Nanobody variants against a bacterial acylphosphatase

An arginine, projecting from a helix just after a short loop, was the most distinctive residue of this site on an acylphosphatase from Pseudomonadota. All structures and binding changes described here were a computational model's predictions, and none was observed experimentally.

Target sequence: MIARRYRVSGRVQGVSFRAWLQDEARHAGLAGWCRNRLDGSVETVLCGGEGDVAAMAARLQQGPSHAKVEQVEDLGETDLVDGDFEIRPTG

Starting nanobody (VHH), numbered sequentially rather than by an antibody scheme: QVQLVESGGGLVQSGDSLRLSCTASGRISGAIELGWYRQAPGKRRELVADILITGIKDYADSVKGRFTISRDNTKDTVYLQMNSLKPEDTAVYYCNAGYLGSEPEYWGKGTQVTVSS

Here is the predicted structure of the unmutated complex.
């Protein structure tokens, strides 16, 4: 059980990225959250089994069909998150 | 403190349109994000659409092309125009507003939308 934080840069806002990520994470049984950042990026915490987190992190590189992901930054481990995968307020 | 009140829900037929309104008791011009979420019975709450302070609008894939979010800062109101409604759009729709700082986000009490086939 791990939690890792990522920053996704590129054309990732206004392209259904957060909704896509919430759906993918829920299907994979991951907890965590994602949000838009004011700098134009999407920030996410993926929490679950190490292999499931790694697989979802790899999917961030593609994103939904209308996104253009330019960088996925691994910001390291963070506190575990229990419950659902949620969309949090932009900040 | 900001109170959000949704209106415009109701019972409609498949293919119909509805316009939801969400009026804030306070200023929405400072909100960094305004949005609509929905929750169907037995399901988890999901994002439907939101609009950033920058003007960027975003939609769930399931509603893209059918729903339009907009805001009117002079009326402190955010709208969701819902066209070509389907039975799977049946849910309670919640308005949401986010501001910078340590304050929690604000939620309305919700308005029921029911689409019969």
């Amino acid at each position: 059980m791990i939690a890792r934080r990522y920053r996704v840069s590129g054309r990732v806002q206004g392209v259904s990225f957060r909704a896509w990520l919430q759906d993918e994470a829920r299907h994979a049984g991951l907890a965590g959250w994602c949000r838009n950042r004011l700098d134009g990026s999407v920030e996410t915490v993926l929490c679950g089994g190490e292999g499931d987190v790694a697989a979802m992190a790899a999917r961030l590189q593609q994103g939904p069909s209308h996104a253009k992901v330019e960088q996925v930054e691994d910001l390291g481990e963070t506190d575990l998150v229990d419950g659902d995968f949620e969309i949090r307020p932009t900040g | 403190q900001v109170q959000l009140v949704e209106s415009g829900g109701g019972l409609v037929q498949s293919g119909d349109s509805l316009r939801l309104s969400c009026t804030a008791s306070g200023r929405i011009s400072g909100a960094i994000e305004l949005g609509w979420y929905r929750q169907a019975p037995g399901k988890r709450r999901e994002l439907v659409a939101d609009i950033l302070i920058t003007g960027i609008k975003d939609y769930a894939d399931s509603v893209k092309g059918r729903f339009t979010i907009s805001r009117d800062n002079t009326k402190d109101t955010v709208y969701l125009q819902m066209n070509s409604l389907k039975p799977e759009d049946t849910a309670v729709y919640y308005c949401n507003a986010g501001y910078l700082g340590s304050e929690p986000e604000y939620w309305g009490k919700g308005t029921q939308v029911t689409v019969s086939s």

In the starting model, that arginine, target R18, formed salt bridges with binder D50 and D58. D58 also hydrogen-bonded to the backbone of the preceding target loop. Near the target's C-terminus, T90 met binder I32, E33 and L52, while P89 met binder E105. The nanobody framework reached target S16, R26, D84 and I87. Each mutant carried replacements in the binder and was compared with the incumbent, the best design up to that point.

1. I56G with D58N, both in CDR2, was predicted to be strongly deleterious. No reliable complex emerged. I56 had only grazed target Q13 and G14, whereas D58 had engaged the V15 and S16 backbone and paired with R18. Asparagine lacks the charge for that pairing, a plausible cause, although glycine may also have loosened the binder loop.

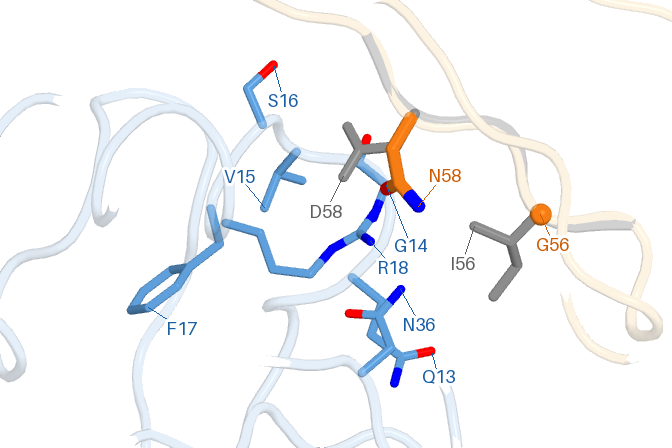
D58N and I56G laid onto the earlier pose near target Q13 to R18, with old side chains gray, new ones orange and target residues blue. Dashes in these pictures mark polar contacts in a single prediction; only those that persist from model to model count as bonds in the text.

2. K57I in CDR2 and E103T in CDR3 were together predicted to be beneficial. Lysine and isoleucine alike only brushed target G14, and neither residue at binder position 103 made a lasting contact, so the contacts did not explain the gain. Both replacements were carried forward.

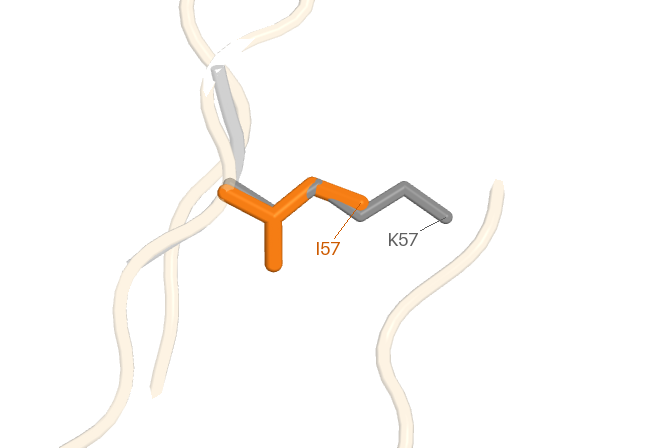
K57I, with no target residue close enough to be drawn.

3. For D50E and D58S in CDR2, with P104A in CDR3, the prediction was strongly deleterious. The model could not place this mutant with confidence. P104 had made no steady contact, but both aspartates had paired with target R18. Lengthening one and removing the other's charge probably disrupted that arrangement.

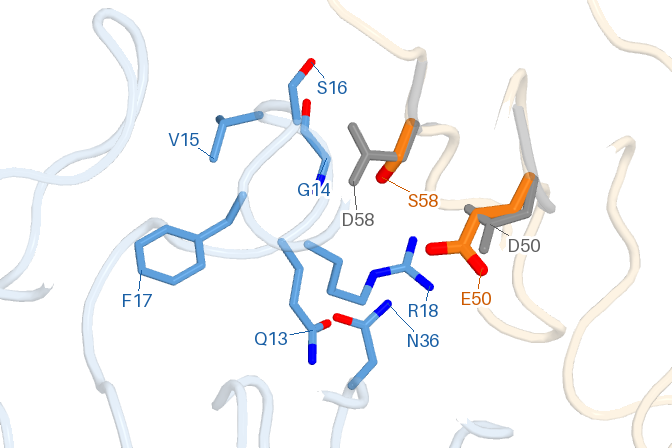
D58S and D50E laid onto the earlier pose near target G14, S16, R18 and N36.

4. D50E alone was predicted to be strongly deleterious. Glutamate still formed the salt bridge with target R18, so no lost contact accounted for the result. The extra methylene may have been hard to accommodate, suggesting that side-chain length mattered here as well as charge.

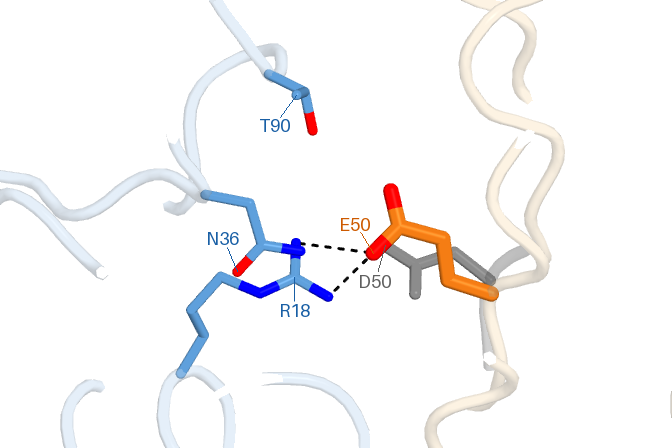
D50E beside target R18, N36 and T90.

5. Combining I32T in CDR1 with Y59T in CDR2 gave a strongly deleterious prediction. The binding mode became uncertain. I32 had rested against target T90, and threonine offered less nonpolar surface. Y59 had bonded to target S16 through its backbone, which threonine also has, though the ring may have supported the local fold. Either replacement could have been responsible.

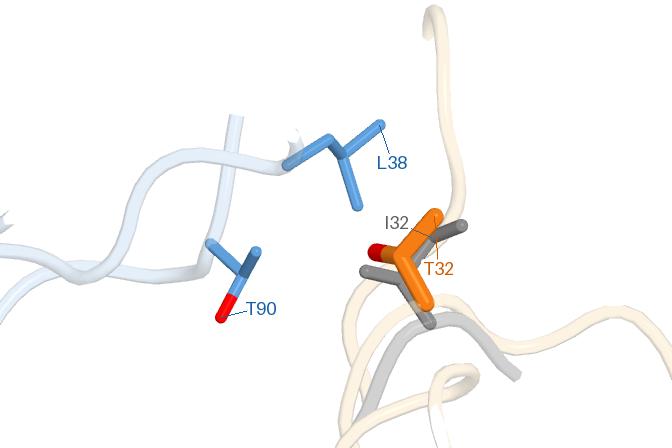
I32T beside target L38 and T90.

6. The mutant carrying E33D in CDR1, D50F and D58N was predicted to be strongly deleterious. It yielded no trustworthy pose. E33 had hydrogen-bonded to target T90 and touched P89, and aspartate has a shorter reach. The other replacements stripped away both negative charges facing target R18, a likely cost in itself.

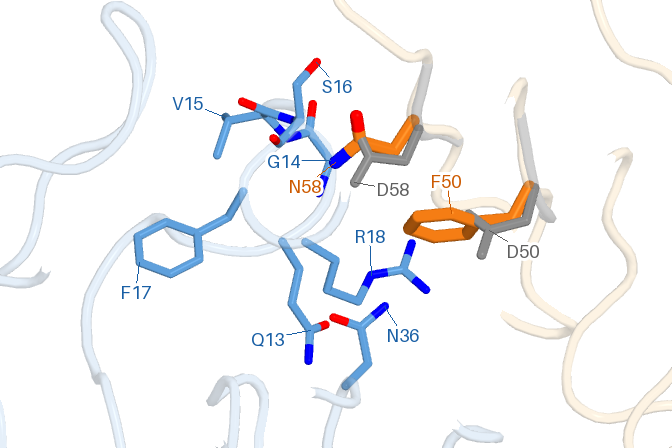
D58N and D50F laid onto the earlier pose near target G14, S16, R18 and N36.

7. I32V with I57T was predicted to be strongly deleterious. No convincing placement was found. Valine removed just a methyl group from the side chain against target T90, and I57 had scarcely reached G14. A close fit at position 32 was one possible explanation, but the two effects could not be separated.

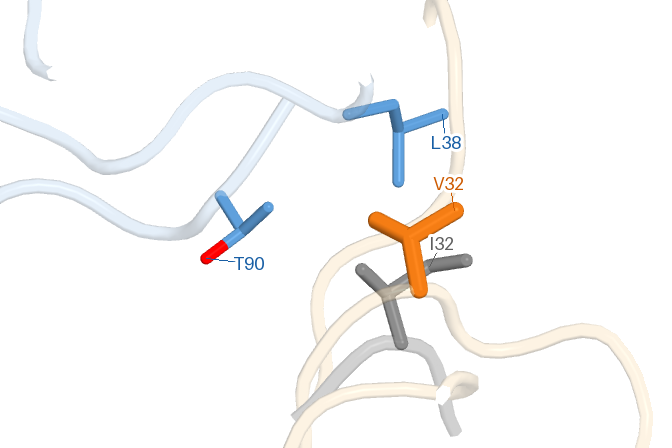
I32V beside target L38 and T90.

8. A strongly deleterious effect was predicted for the neighbouring CDR2 replacements I56N and I57L. The complex was left poorly defined. In the incumbent, I56 had leaned against target Q13 while I57 skimmed G14. Both new residues lack isoleucine's β-branch and may have altered the backbone leading into binder D58.

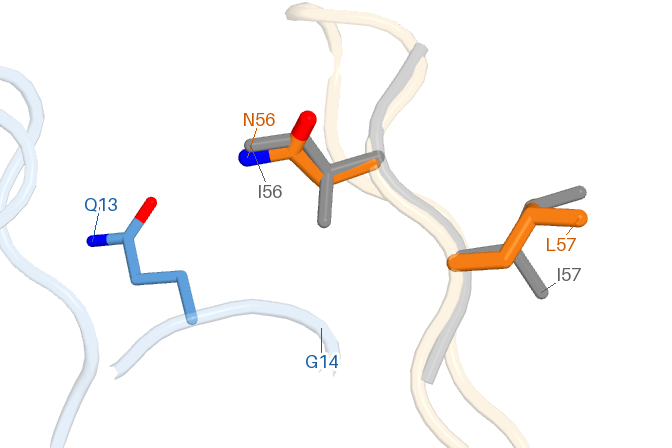
I56N and I57L laid onto the earlier pose near target Q13 and G14.

9. E33R, D50E and the CDR2 replacement L52S were jointly predicted to be strongly deleterious. The model settled on no dependable pose. Arginine reversed the charge of the residue bonding to target T90, and serine removed most of the side chain that had met target N36. D50E had already been costly alone, so little could be learned about the other two.

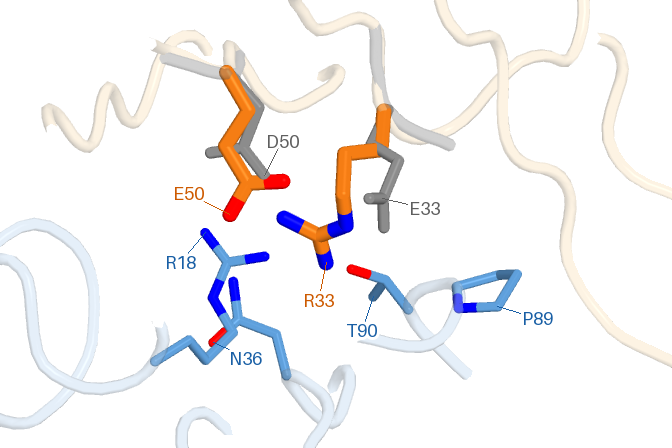
E33R and D50E laid onto the earlier pose near target R18, N36, P89 and T90.

10. On its own, I32E was predicted to be strongly deleterious. It left no credible complex. Isoleucine had supplied nonpolar contact with target T90, and a carboxylate there, next to the already acidic binder E33, was presumably a poor substitute.

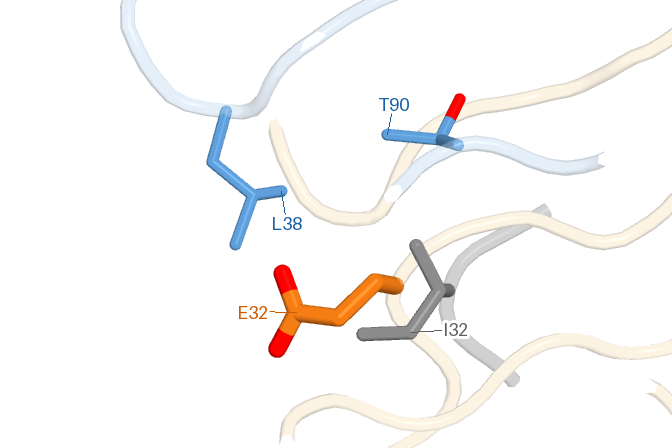
I32E beside target L38 and T90.

11. Pairing E33D with P104Y was predicted to be strongly deleterious. Aspartate kept the contacts with target P89 and T90, hydrogen bonds included, and tyrosine found no steady partner. Elsewhere, binder D58 lost its bond to the target V15 backbone. The shorter acid or the altered CDR3 may have shifted the nanobody, but the contacts explained the drop only in part.

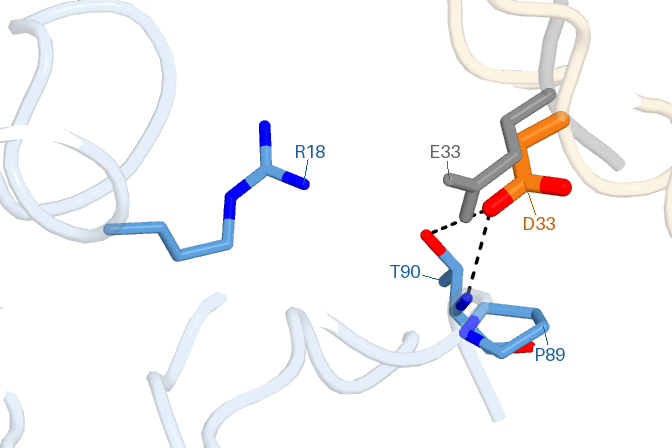
E33D beside target R18, P89 and T90.

12. L52F and I57Y, both in CDR2, came out strongly deleterious in the prediction. Their pose could not be established. L52 had lain against target N36, and I57 had been marginal to the interface near G14. One or both aromatic rings may have been too bulky.

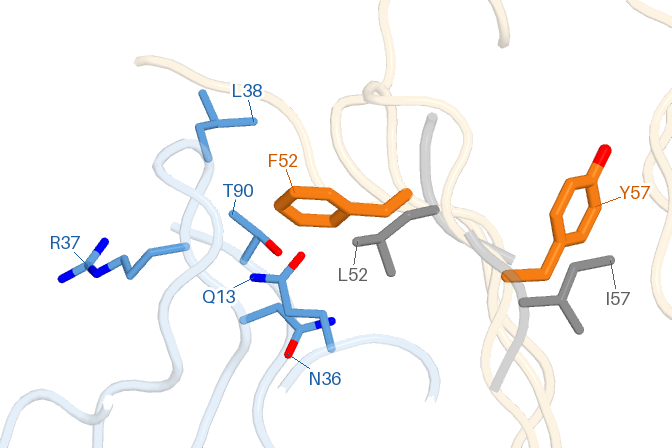
L52F and I57Y near target Q13, N36, L38 and T90.

13. I57K, with S102D and E105R in CDR3, was predicted to be beneficial. The restored lysine still only grazed target G14, and position 102 remained without steady contact. R105 kept glutamate's contact with target P89 and added hydrogen bonds to the I87 and R88 backbone, although it brought positive charge near R18. Those bonds may have outweighed the repulsion and the loss of packing between binder E33, L52 and I56 and target T90, N36 and Q13, respectively. No replacement could be credited individually, and all three entered the incumbent.

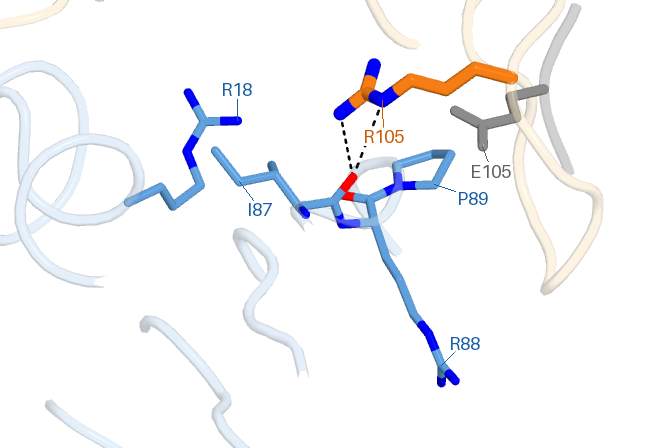
E105R beside target R18, I87, R88 and P89.

14. The combination of I32M, E33D and the CDR3 replacement G98E was predicted to be strongly deleterious. Methionine reached target L38 as well as T90, and E98 pressed against P89, which glycine had hardly touched. D33 kept the hydrogen bonds to T90 but lost P89, and binder D58 lost its bond to the target G14 backbone. Binder R105 no longer sat close to R18. The added bulk or the shortened acid may have displaced the interface.

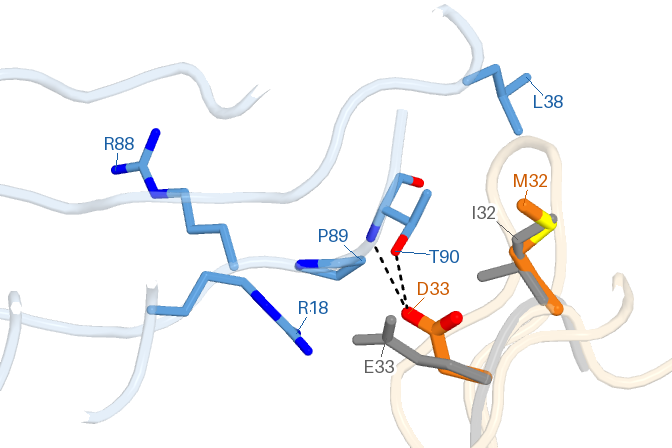
E33D and I32M near target R18, L38, R88, P89 and T90.

15. R105F was predicted to be strongly beneficial. Phenylalanine gave up arginine's hydrogen bonds to the target backbone and lay against R88 and P89. The like-charge approach to target R18 disappeared, and binder E33 regained its packing with T90. An uncharged ring probably suited the proline and the long R88 side chain while relieving repulsion. This mutant became the incumbent.

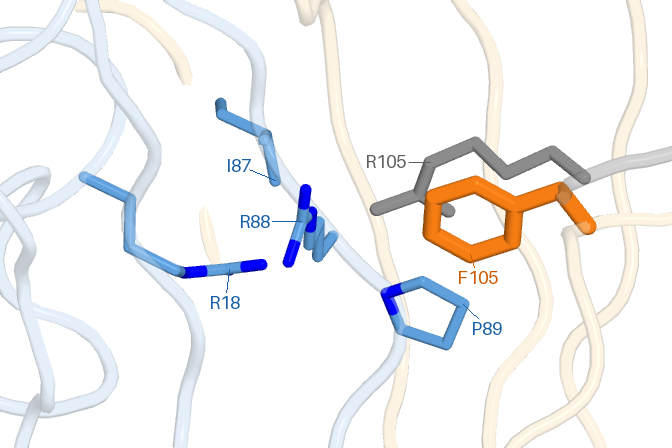
R105F beside target R18, I87, R88 and P89.

16. With I32L and D58L, the predicted effect was strongly deleterious. No well-supported pose remained. Leucine changed the branching of the side chain against target T90. At position 58 it could neither accept hydrogen bonds from the target's G14 to S16 backbone nor pair with R18, which seemed the larger chemical loss.

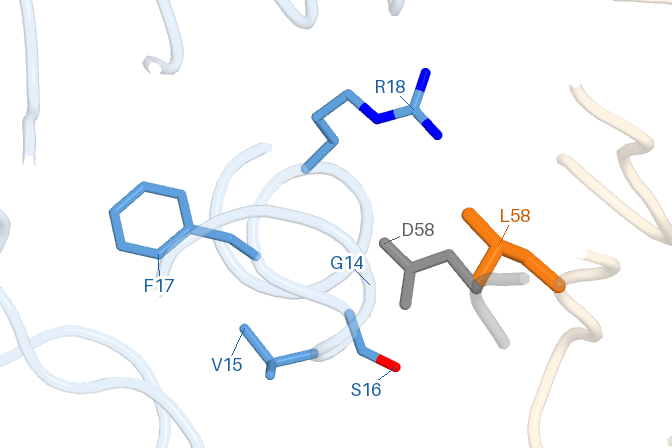
D58L beside target G14, V15, S16, F17 and R18.

17. E33Y, K57P and the CDR3 replacement L100M were predicted to be strongly deleterious as a set. The model gave no firm placement. K57 and L100 had made only glancing contact with target G14 and L38, respectively. Tyrosine replaced the carboxylate that bonded to T90, and proline may have distorted the backbone next to binder D58.

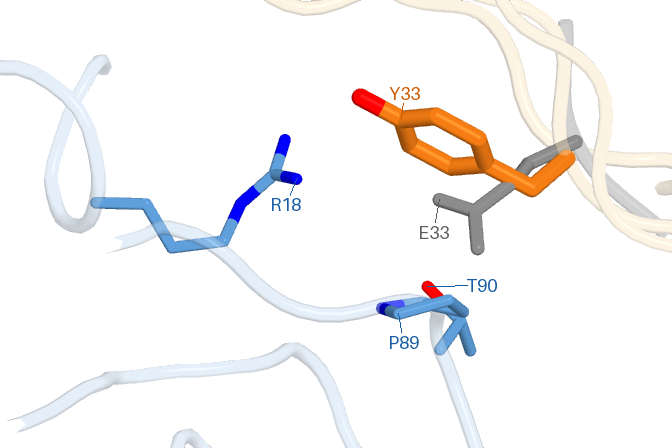
E33Y laid onto the earlier pose near target R18, P89 and T90.

18. P104N was predicted to be neutral. Asparagine, like proline, just brushed target P89, consistent with a peripheral position that did not need the proline ring. The incumbent was retained.

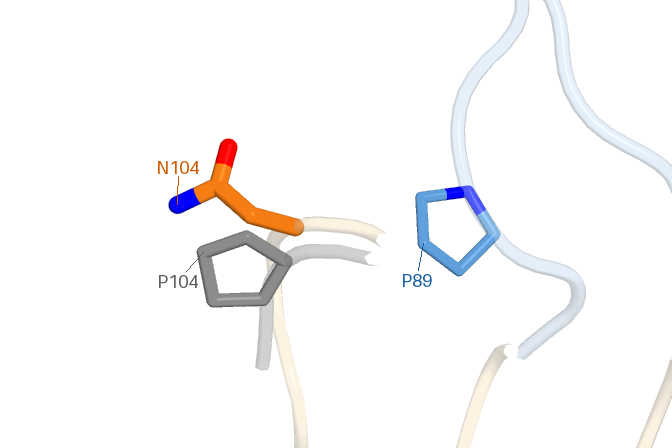
P104N beside target P89.

19. E33L with P104G drew a strongly deleterious prediction. The pose was again unreliable. Leucine's side chain could not reproduce glutamate's hydrogen bonds to target T90. Since position 104 had tolerated asparagine, E33L was the likelier cause, though glycine's flexibility could have contributed.

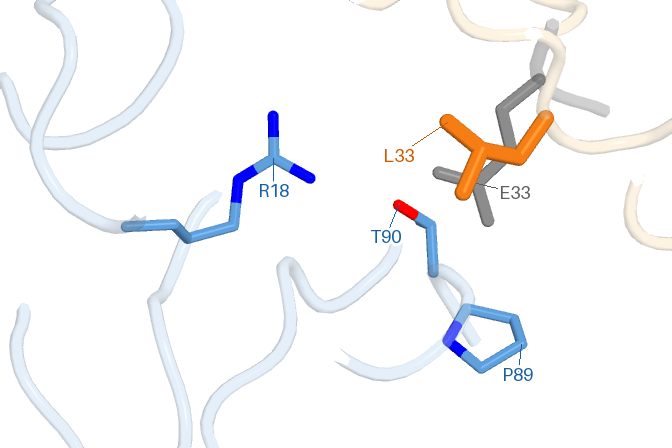
E33L beside target R18, P89 and T90.

The best design overall was the one from mutant 15. It differed from the start by S102D, E103T and E105F, had a confidently modelled interface, and was predicted to bind far better.

Final sequence: QVQLVESGGGLVQSGDSLRLSCTASGRISGAIELGWYRQAPGKRRELVADILITGIKDYADSVKGRFTISRDNTKDTVYLQMNSLKPEDTAVYYCNAGYLGDTPFYWGKGTQVTVSS

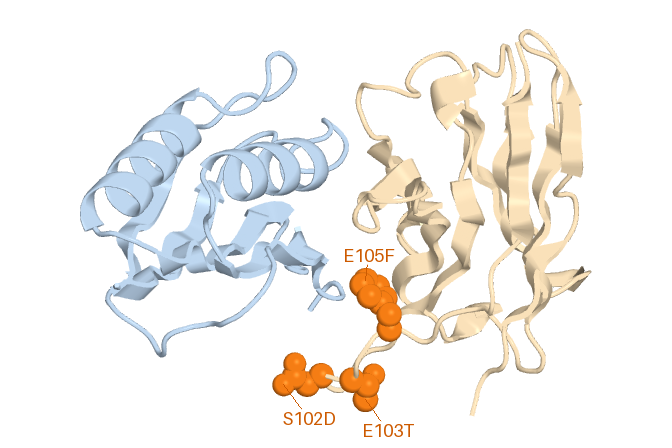
The whole final complex, with the target pale blue, the binder pale orange and side chains that differ from the start as orange spheres.

The predictions favored short acidic side chains facing target R18: binder D50, where even glutamate was costly, and D58, which also bonded to the G14 to S16 backbone. At target T90 they favored nonpolar I32 beside hydrogen-bonding E33, with L52 nearby. Every mutant altering D58 or E33 fared much worse, although neither was ever replaced alone. Against target R88 and P89, an uncharged aromatic residue at binder position 105 gave the clearest gain.

The remaining contacts came from binder D61, K64 and the Y59 backbone at target S16, from R44 and R45 around target R26 and D84, and from L47 at target I87. Apart from Y59, these residues went untested. Binder positions 57 and 102 to 104 made little contact and accepted some changes. The predictions argued against lengthening D50 or putting an acid at position 32 and, less directly, against removing the carboxylates at 33 and 58 or bringing positive charge close to target R18.